How does a small helical protein grip a surface where large aromatic rings lie among charged side chains? The rings offer flat, greasy faces to pack against, but covering them risks taking water away from the lysines and arginine nearby. That is the problem posed by this site on an MmcQ-like protein from Pseudomonadota.

The target sequence is: MPQTPHQRAEAELTKHCLTFPETSAGPGWQTTRGLYVRQKMFCVFGAKGEPLNELTVIMKLPISAEMAAELPFVREARGWFKQHNWVTAHFGSSDDVLAEIETLKGWLKQSYVAVAPKKLGRMLP

The starting minibinder, 63 residues long, is: QRKFDYRELKDMSDDVLGTVLFMIVEALGFKTPEQVVEYLKKNGYVVTSKRMLKVIKTVIKNL

Co-folded model of the target and the binder:
């Protein structure tokens, strides 16, 4: 079956993040998909009941959270997410998720660095 | 397909653990720590540690 742009974006982001030291892809809760550094989740793809032509990306952005919140595809953070700089990006069926791939790659590097042991984060260029 | 093993929650840092729990709480509409504990039990993880319960309570308090 042909991939949606949203599925393609997730695949490209996953491939990119798997170049980071000691990173793995694995299941998240229910139908979500996680990216992990030494069993510590730094990215979640998907949401309960999310169709294949949508994509949710959840990441820790201690540097970019305030600026990211100004973007139309970033949800307002509240509760635990707001307090700990976890950011939810959501791309609906008509959103051009592929146009945002370079932004998302940069944010996922930031999330990896925020979650990983300092030694591993210092190994990224 | 391999399913998420909820017993892995005990090995997560508090930050990551709280984030996963918050996602679950928001998605399923839980309002009390007891609902979260029951959900985890139904999914193969019996909450017995003070640490895990404390994080659950903190996530609920921060709704």
């Amino acid at each position: 079956m042909p991939q949606t742009p949203h599925q393609r974006a997730e695949a490209e982001l996953t491939k990119h993040c798997l170049t980071f030291p000691e990173t793995s892809a694995g299941p998240g809760w229910q139908t979500t998909r996680g990216l992990y550094v030494r069993q510590k989740m730094f990215c979640v793809f998907g949401a309960k009941g999310e169709p294949l032509n949508e994509l949710t990306v959840i990441m820790k952005l201690p540097i970019s959270a305030e600026m990211a919140a100004e973007l139309p595809f970033v949800r307002e953070a509240r509760g635990w997410f707001k307090q700990h700089n976890w950011v939810t990006a959501h791309f609906g069926s008509s959103d051009d998720v592929l146009a945002e791939i370079e932004t998302l790659k940069g944010w996922l590097k930031q999330s990896y660095v925020a979650v990983a042991p300092k030694k591993l984060g210092r190994m990224l260029p | 397909q391999r399913k998420f093993d909820y017993r892995e929650l005990k090995d997560m840092s508090d930050d990551v653990l709280g984030t996963v729990l918050f996602m679950i709480v928001e998605a399923l509409g839980f309002k009390t720590p007891e609902q979260v504990v029951e959900y985890l039990k139904k999914n193969g993880y019996v909450v017995t540690s003070k640490r895990m319960l404390k994080v659950i309570k903190t996530v609920i308090k921060n709704l």

All structures and outcomes here are computed, and none is measured at the bench. In the starting model, the binder's second helix lies across the site, flanked by its N-terminal loop and fourth helix. Each design makes one mutation in the best design so far.

We begin with F to H at position 4, in the binder's N-terminal loop, where the phenyl ring rests against target P27, G28 and W29. In this variant, predicted recognition of the target is far poorer than in the starting design. No reliable bound arrangement emerges, so there are no new contacts to read. Histidine is smaller and more polar, which probably suits this nonpolar patch badly.

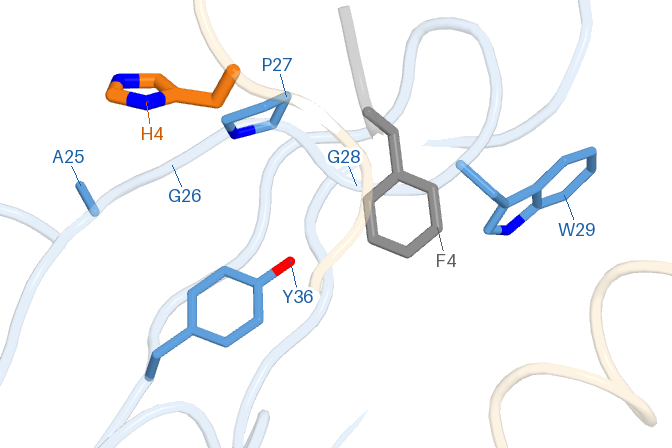
F to H at position 4, overlaid on the earlier pose near target P27, G28 and W29, with the old side chain gray, the new one orange and target residues blue. In every panel, a dashed line is a polar contact in that particular model; a bond that most other predictions lack is treated as absent in the text.

L to Y at position 63 changes the binder's C-terminal residue, which only grazes target R78. When binding is modelled, the mutation hurts it. The complex is uncertain, and so faint an original contact doesn't explain the loss.

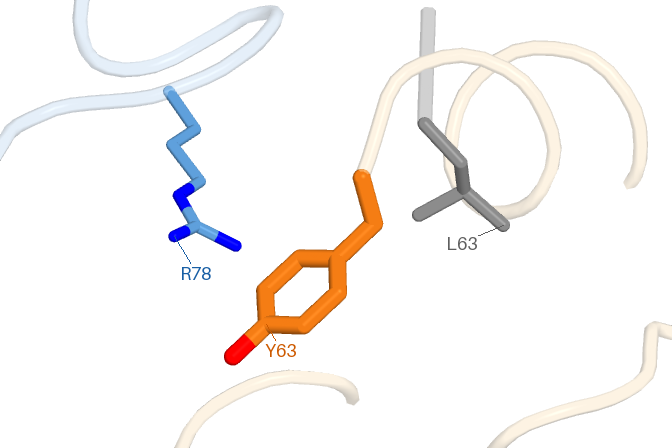
L to Y at position 63, beside target R78.

T to L at position 58 alters a fourth-helix residue that leans on target W80. We'd expect binding on par with the starting design's. Leucine hardly reaches the ring, so its extra hydrophobic surface apparently goes unused, and threonine stays.

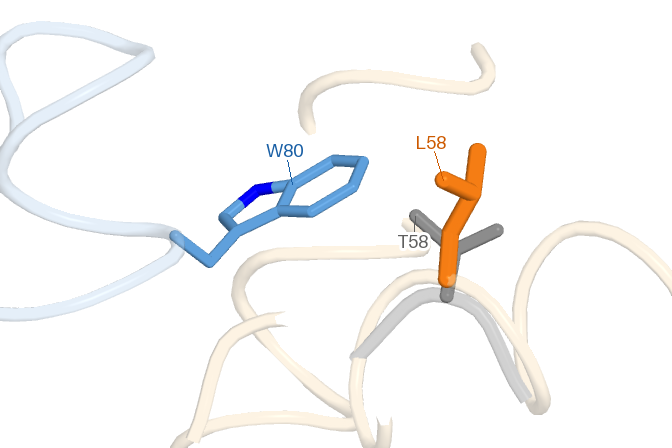
T to L at position 58, beside target W80.

E to W at position 26 replaces a second-helix glutamate that forms a salt bridge with target R78. Set against the starting design, its predicted binding is far inferior. The binder can't be placed with confidence. Either the lost charge pair or the bulky indole could be responsible, and this design alone can't separate them.

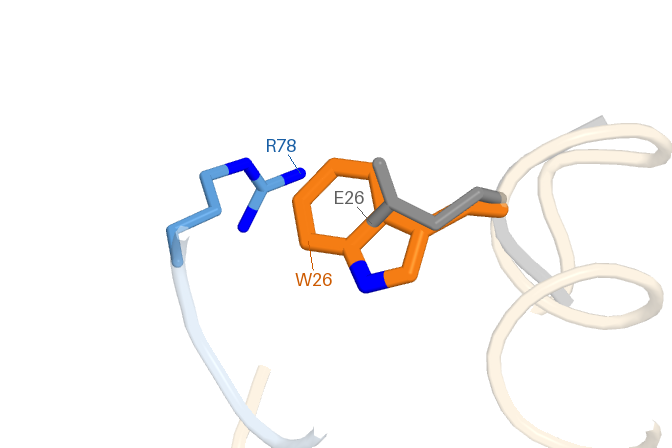
E to W at position 26, overlaid on the earlier pose beside target R78.

F to S at position 4 returns to the ring lying on target P27, G28 and W29. Modelled recognition is much poorer than in the starting design, with no dependable pose. Serine presumably leaves most of that surface uncovered.

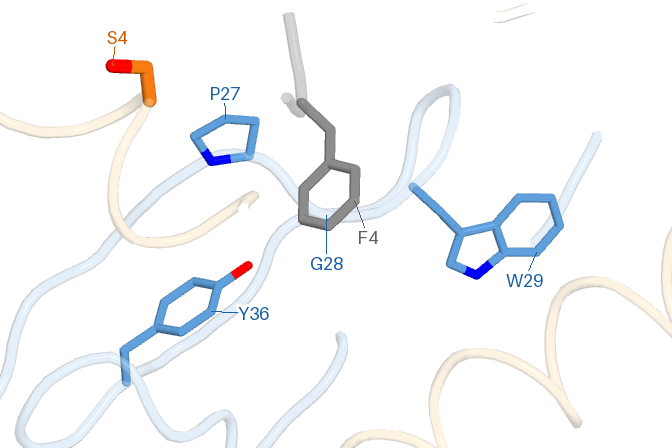
F to S at position 4, overlaid on the earlier pose near target P27, G28 and W29.

F to Y at position 4 adds just a hydroxyl to that same ring. The mutation hurts computed binding badly, and again the complex is unresolved. The hydroxyl may lack room or a hydrogen-bond partner. Together with histidine and serine, this suggests that the position needs a fully nonpolar ring.

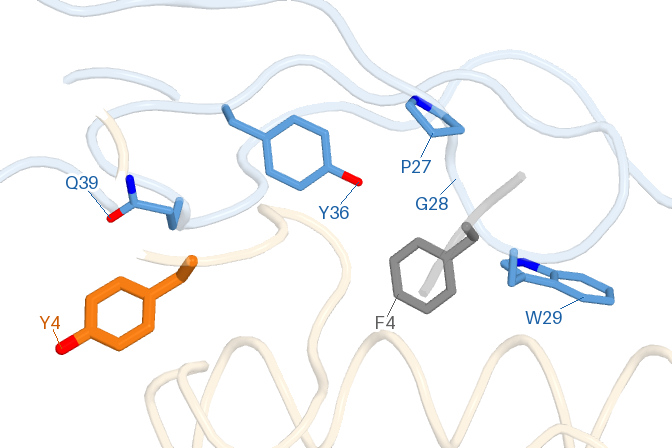
F to Y at position 4, overlaid on the earlier pose near target P27, W29, Y36 and Q39.

D to W at position 15 changes a second-helix aspartate that lies against target K60, forms a salt bridge with it and hydrogen-bonds to target W86. We'd expect far weaker binding than the starting design's. No trustworthy pose results, plausibly because an indole can neither pair with lysine's charge as a carboxylate does nor fit the same space.

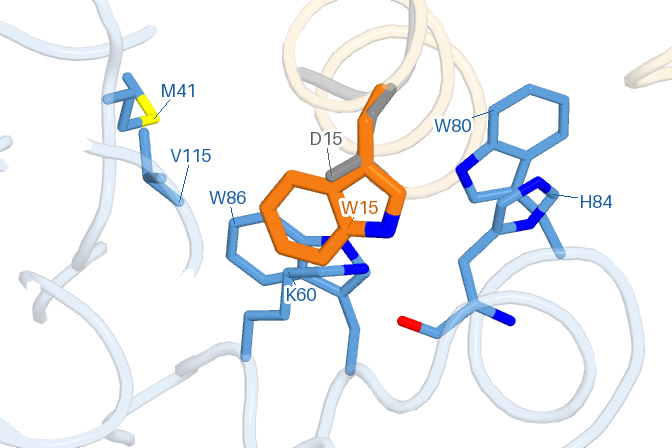
D to W at position 15, overlaid on the earlier pose near target K60, W80, H84 and W86.

D to S at position 15 puts a small polar residue in place of that partner of target K60 and W86. Against the starting design, predicted binding is far inferior, and the binder's placement is uncertain. Since small and large replacements both suffer, the missing carboxylate is the likely common cause.

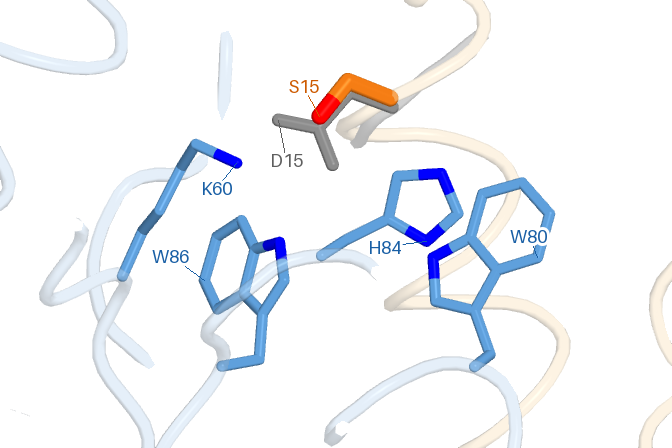
D to S at position 15, overlaid on the earlier pose near target K60 and W86.

F to I at position 22 swaps a second-helix ring nestled against target G79, W80 and F81. Predicted recognition is far poorer than in the starting design. There is no convincing complex to inspect, but a short, branched side chain probably can't reproduce the broad contact between aromatic rings.

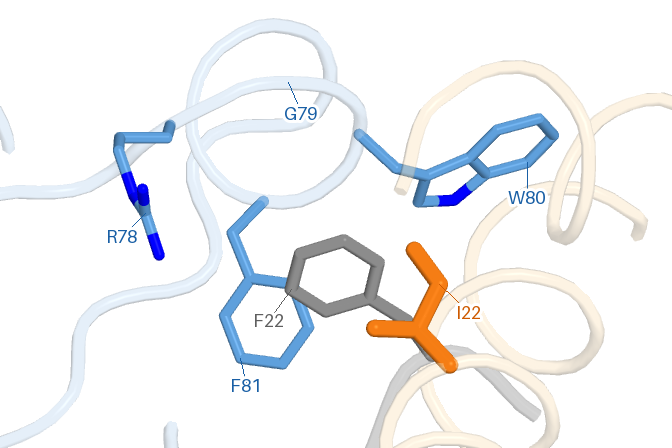
F to I at position 22, near target R78, G79, W80 and F81.

E to M at position 8 changes a first-helix residue with no consistent target contact. In the calculation, the mutation helps binding greatly. Methionine settles against target Y36 and Q39, so its flexible, nonpolar chain seems to extend the interface where glutamate offered little. M8 is carried forward in the best design so far.

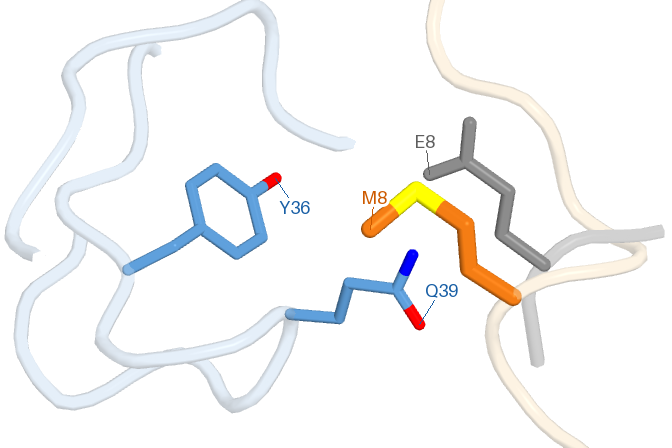
E to M at position 8, near target Y36 and Q39.

D to S at position 15 now comes up with M8 present. Here the aspartate pairs with target K60, hydrogen-bonds to target H84 and W86, and has a backbone hydrogen bond with target W80. We'd expect much weaker binding than for the best design so far. Serine merely brushes K60 and W80, and binder M8 loses target Q39. The added methionine apparently can't compensate for dismantling this polar network.

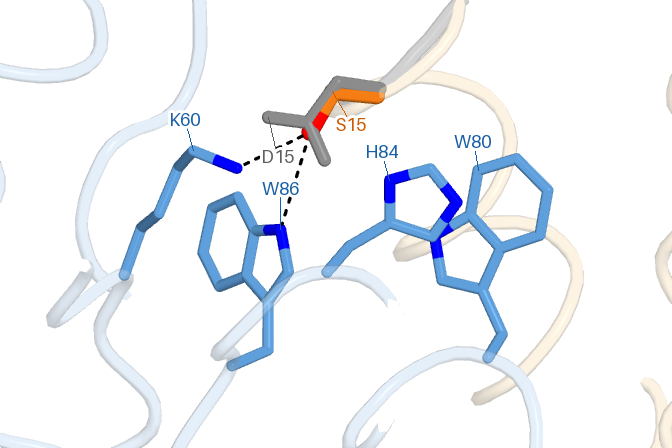
D to S at position 15, among target K60, W80, H84 and W86.

T to K at position 58 revisits the threonine resting on target W80. Compared with the best design so far, its modelled binding is superior. Lysine only skims W80, much as leucine does, so the contacts don't explain the gain. It may reflect a side chain that suits both a helix and exposure to water. K58 is kept alongside M8.

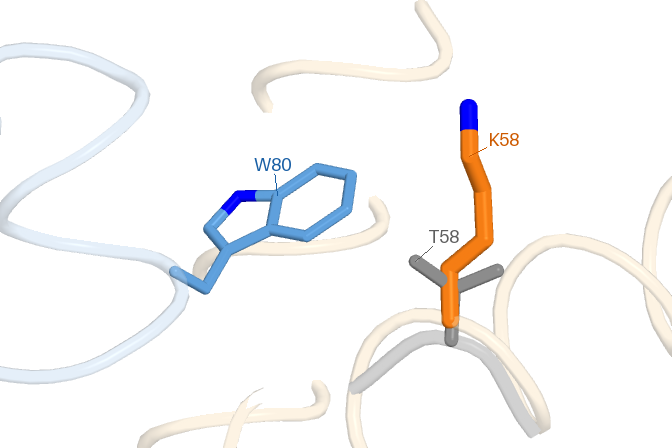
T to K at position 58, beside target W80.

D to W at position 14 changes a second-helix residue in glancing contact with target W80. Predicted recognition is poorer than in the best design so far. The new tryptophan does pack against W80, as does binder V55, and binder M23 gains contact with target W29. However, binder L28 loses target W29 and K48. Perhaps bulk at one end of the helix shifts the other end off the target.

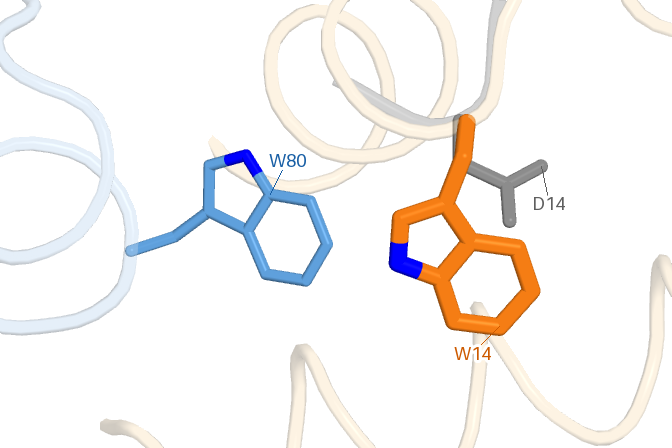
D to W at position 14, beside target W80.

T to A at position 19 trims a second-helix threonine that hydrogen-bonds to target W80 and W86 and sits against target F81 and W86. This mutation helps computed binding. Alanine keeps only the packing with W86, but elsewhere binder F4 gains target Y36, binder D15 packs against W86, and binder F22 gains target R78, while binder N62 loses target G79. A smaller, helix-favoring residue may let its neighbors seat more closely, outweighing the lost hydrogen bonds. A19 joins M8 and K58.

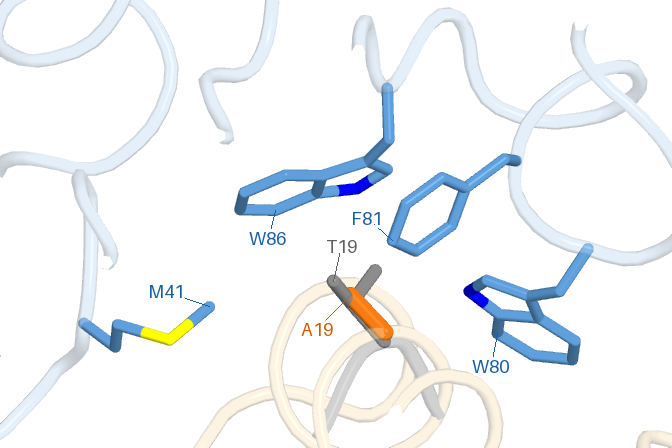
T to A at position 19, among target M41, W80, F81 and W86.

A to P at position 27 alters a second-helix alanine tucked against target W29. We'd expect binding far weaker than that of the best design so far. Proline makes no lasting contact, and binder F4, D15 and L28 lose their packing with target Y36, W86 and W29, respectively. Lacking a backbone NH, proline likely distorts the helix, which would account for such scattered losses.

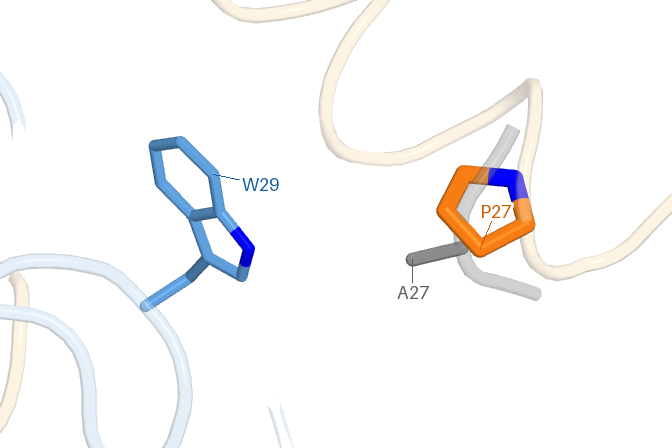
A to P at position 27, beside target W29.

Y to V at position 39 changes a third-helix residue that lightly brushes target W29 and Q30. Set against the best design so far, its predicted binding is inferior. Valine has no stable contact with the target, and binder L28 loses target K48. The tyrosine may help by supporting nearby interface residues.

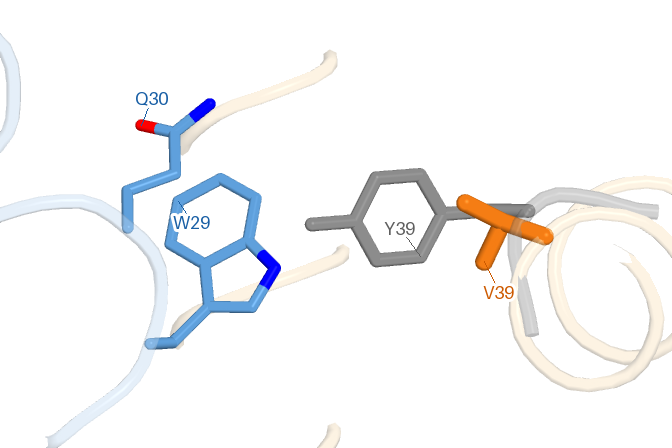
Y to V at position 39, near target W29 and Q30.

E to V at position 26 again replaces the glutamate paired with target R78. Predicted recognition is about equal to that of the best design so far, so glutamate stays. Valine makes no consistent contact, and binder N62 loses its hydrogen bond to target Q83. The salt bridge thus looks dispensable, at least in this background, which points toward bulk as the trouble with tryptophan.

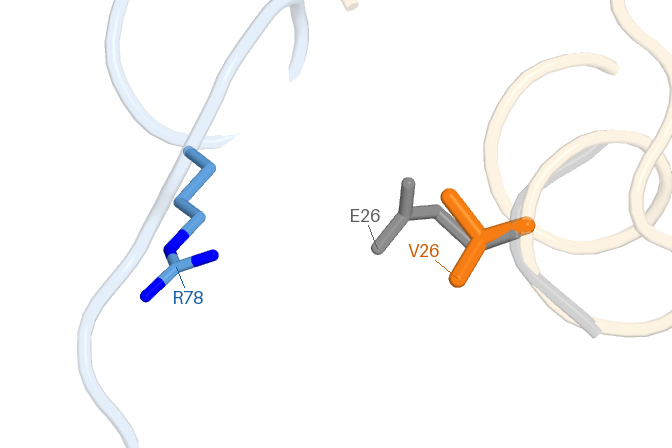
E to V at position 26, beside target R78.

The best design overall combines E to M at position 8, T to A at position 19 and T to K at position 58. Its interface is modelled with confidence, and its predicted binding is far better than the starting design's.

Its sequence is: QRKFDYRMLKDMSDDVLGAVLFMIVEALGFKTPEQVVEYLKKNGYVVTSKRMLKVIKKVIKNL

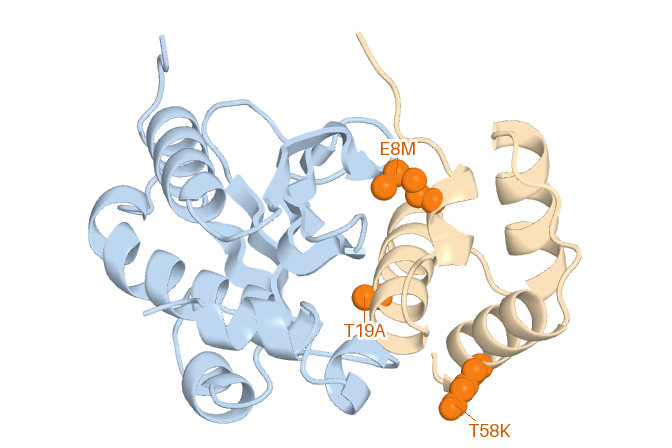
The whole final complex, with the target pale blue, the binder pale orange and the side chains that differ from the start as orange spheres.

For this target, the predictions favor phenylalanine at binder position 4 against target P27, G28 and W29, another at position 22 against target W80 and F81, and aspartate at position 15 to engage target K60 and W86. They also favor methionine at position 8 to reach target Y36 and Q39, a small alanine at 19 and, for less clear reasons, lysine at 58. Binder V16, V20, M23, I24 and L28 complete the nonpolar face, though none is varied here.

Binder position 26 tolerates valine as well as glutamate, while the binder's Y39 and L63 seem worth keeping despite their faint contacts. The predictions argue against polar groups at position 4, losing the carboxylate at 15 or the ring at 22, tryptophan at 14 or 26, and proline at 27 in the helix that carries most of the interface.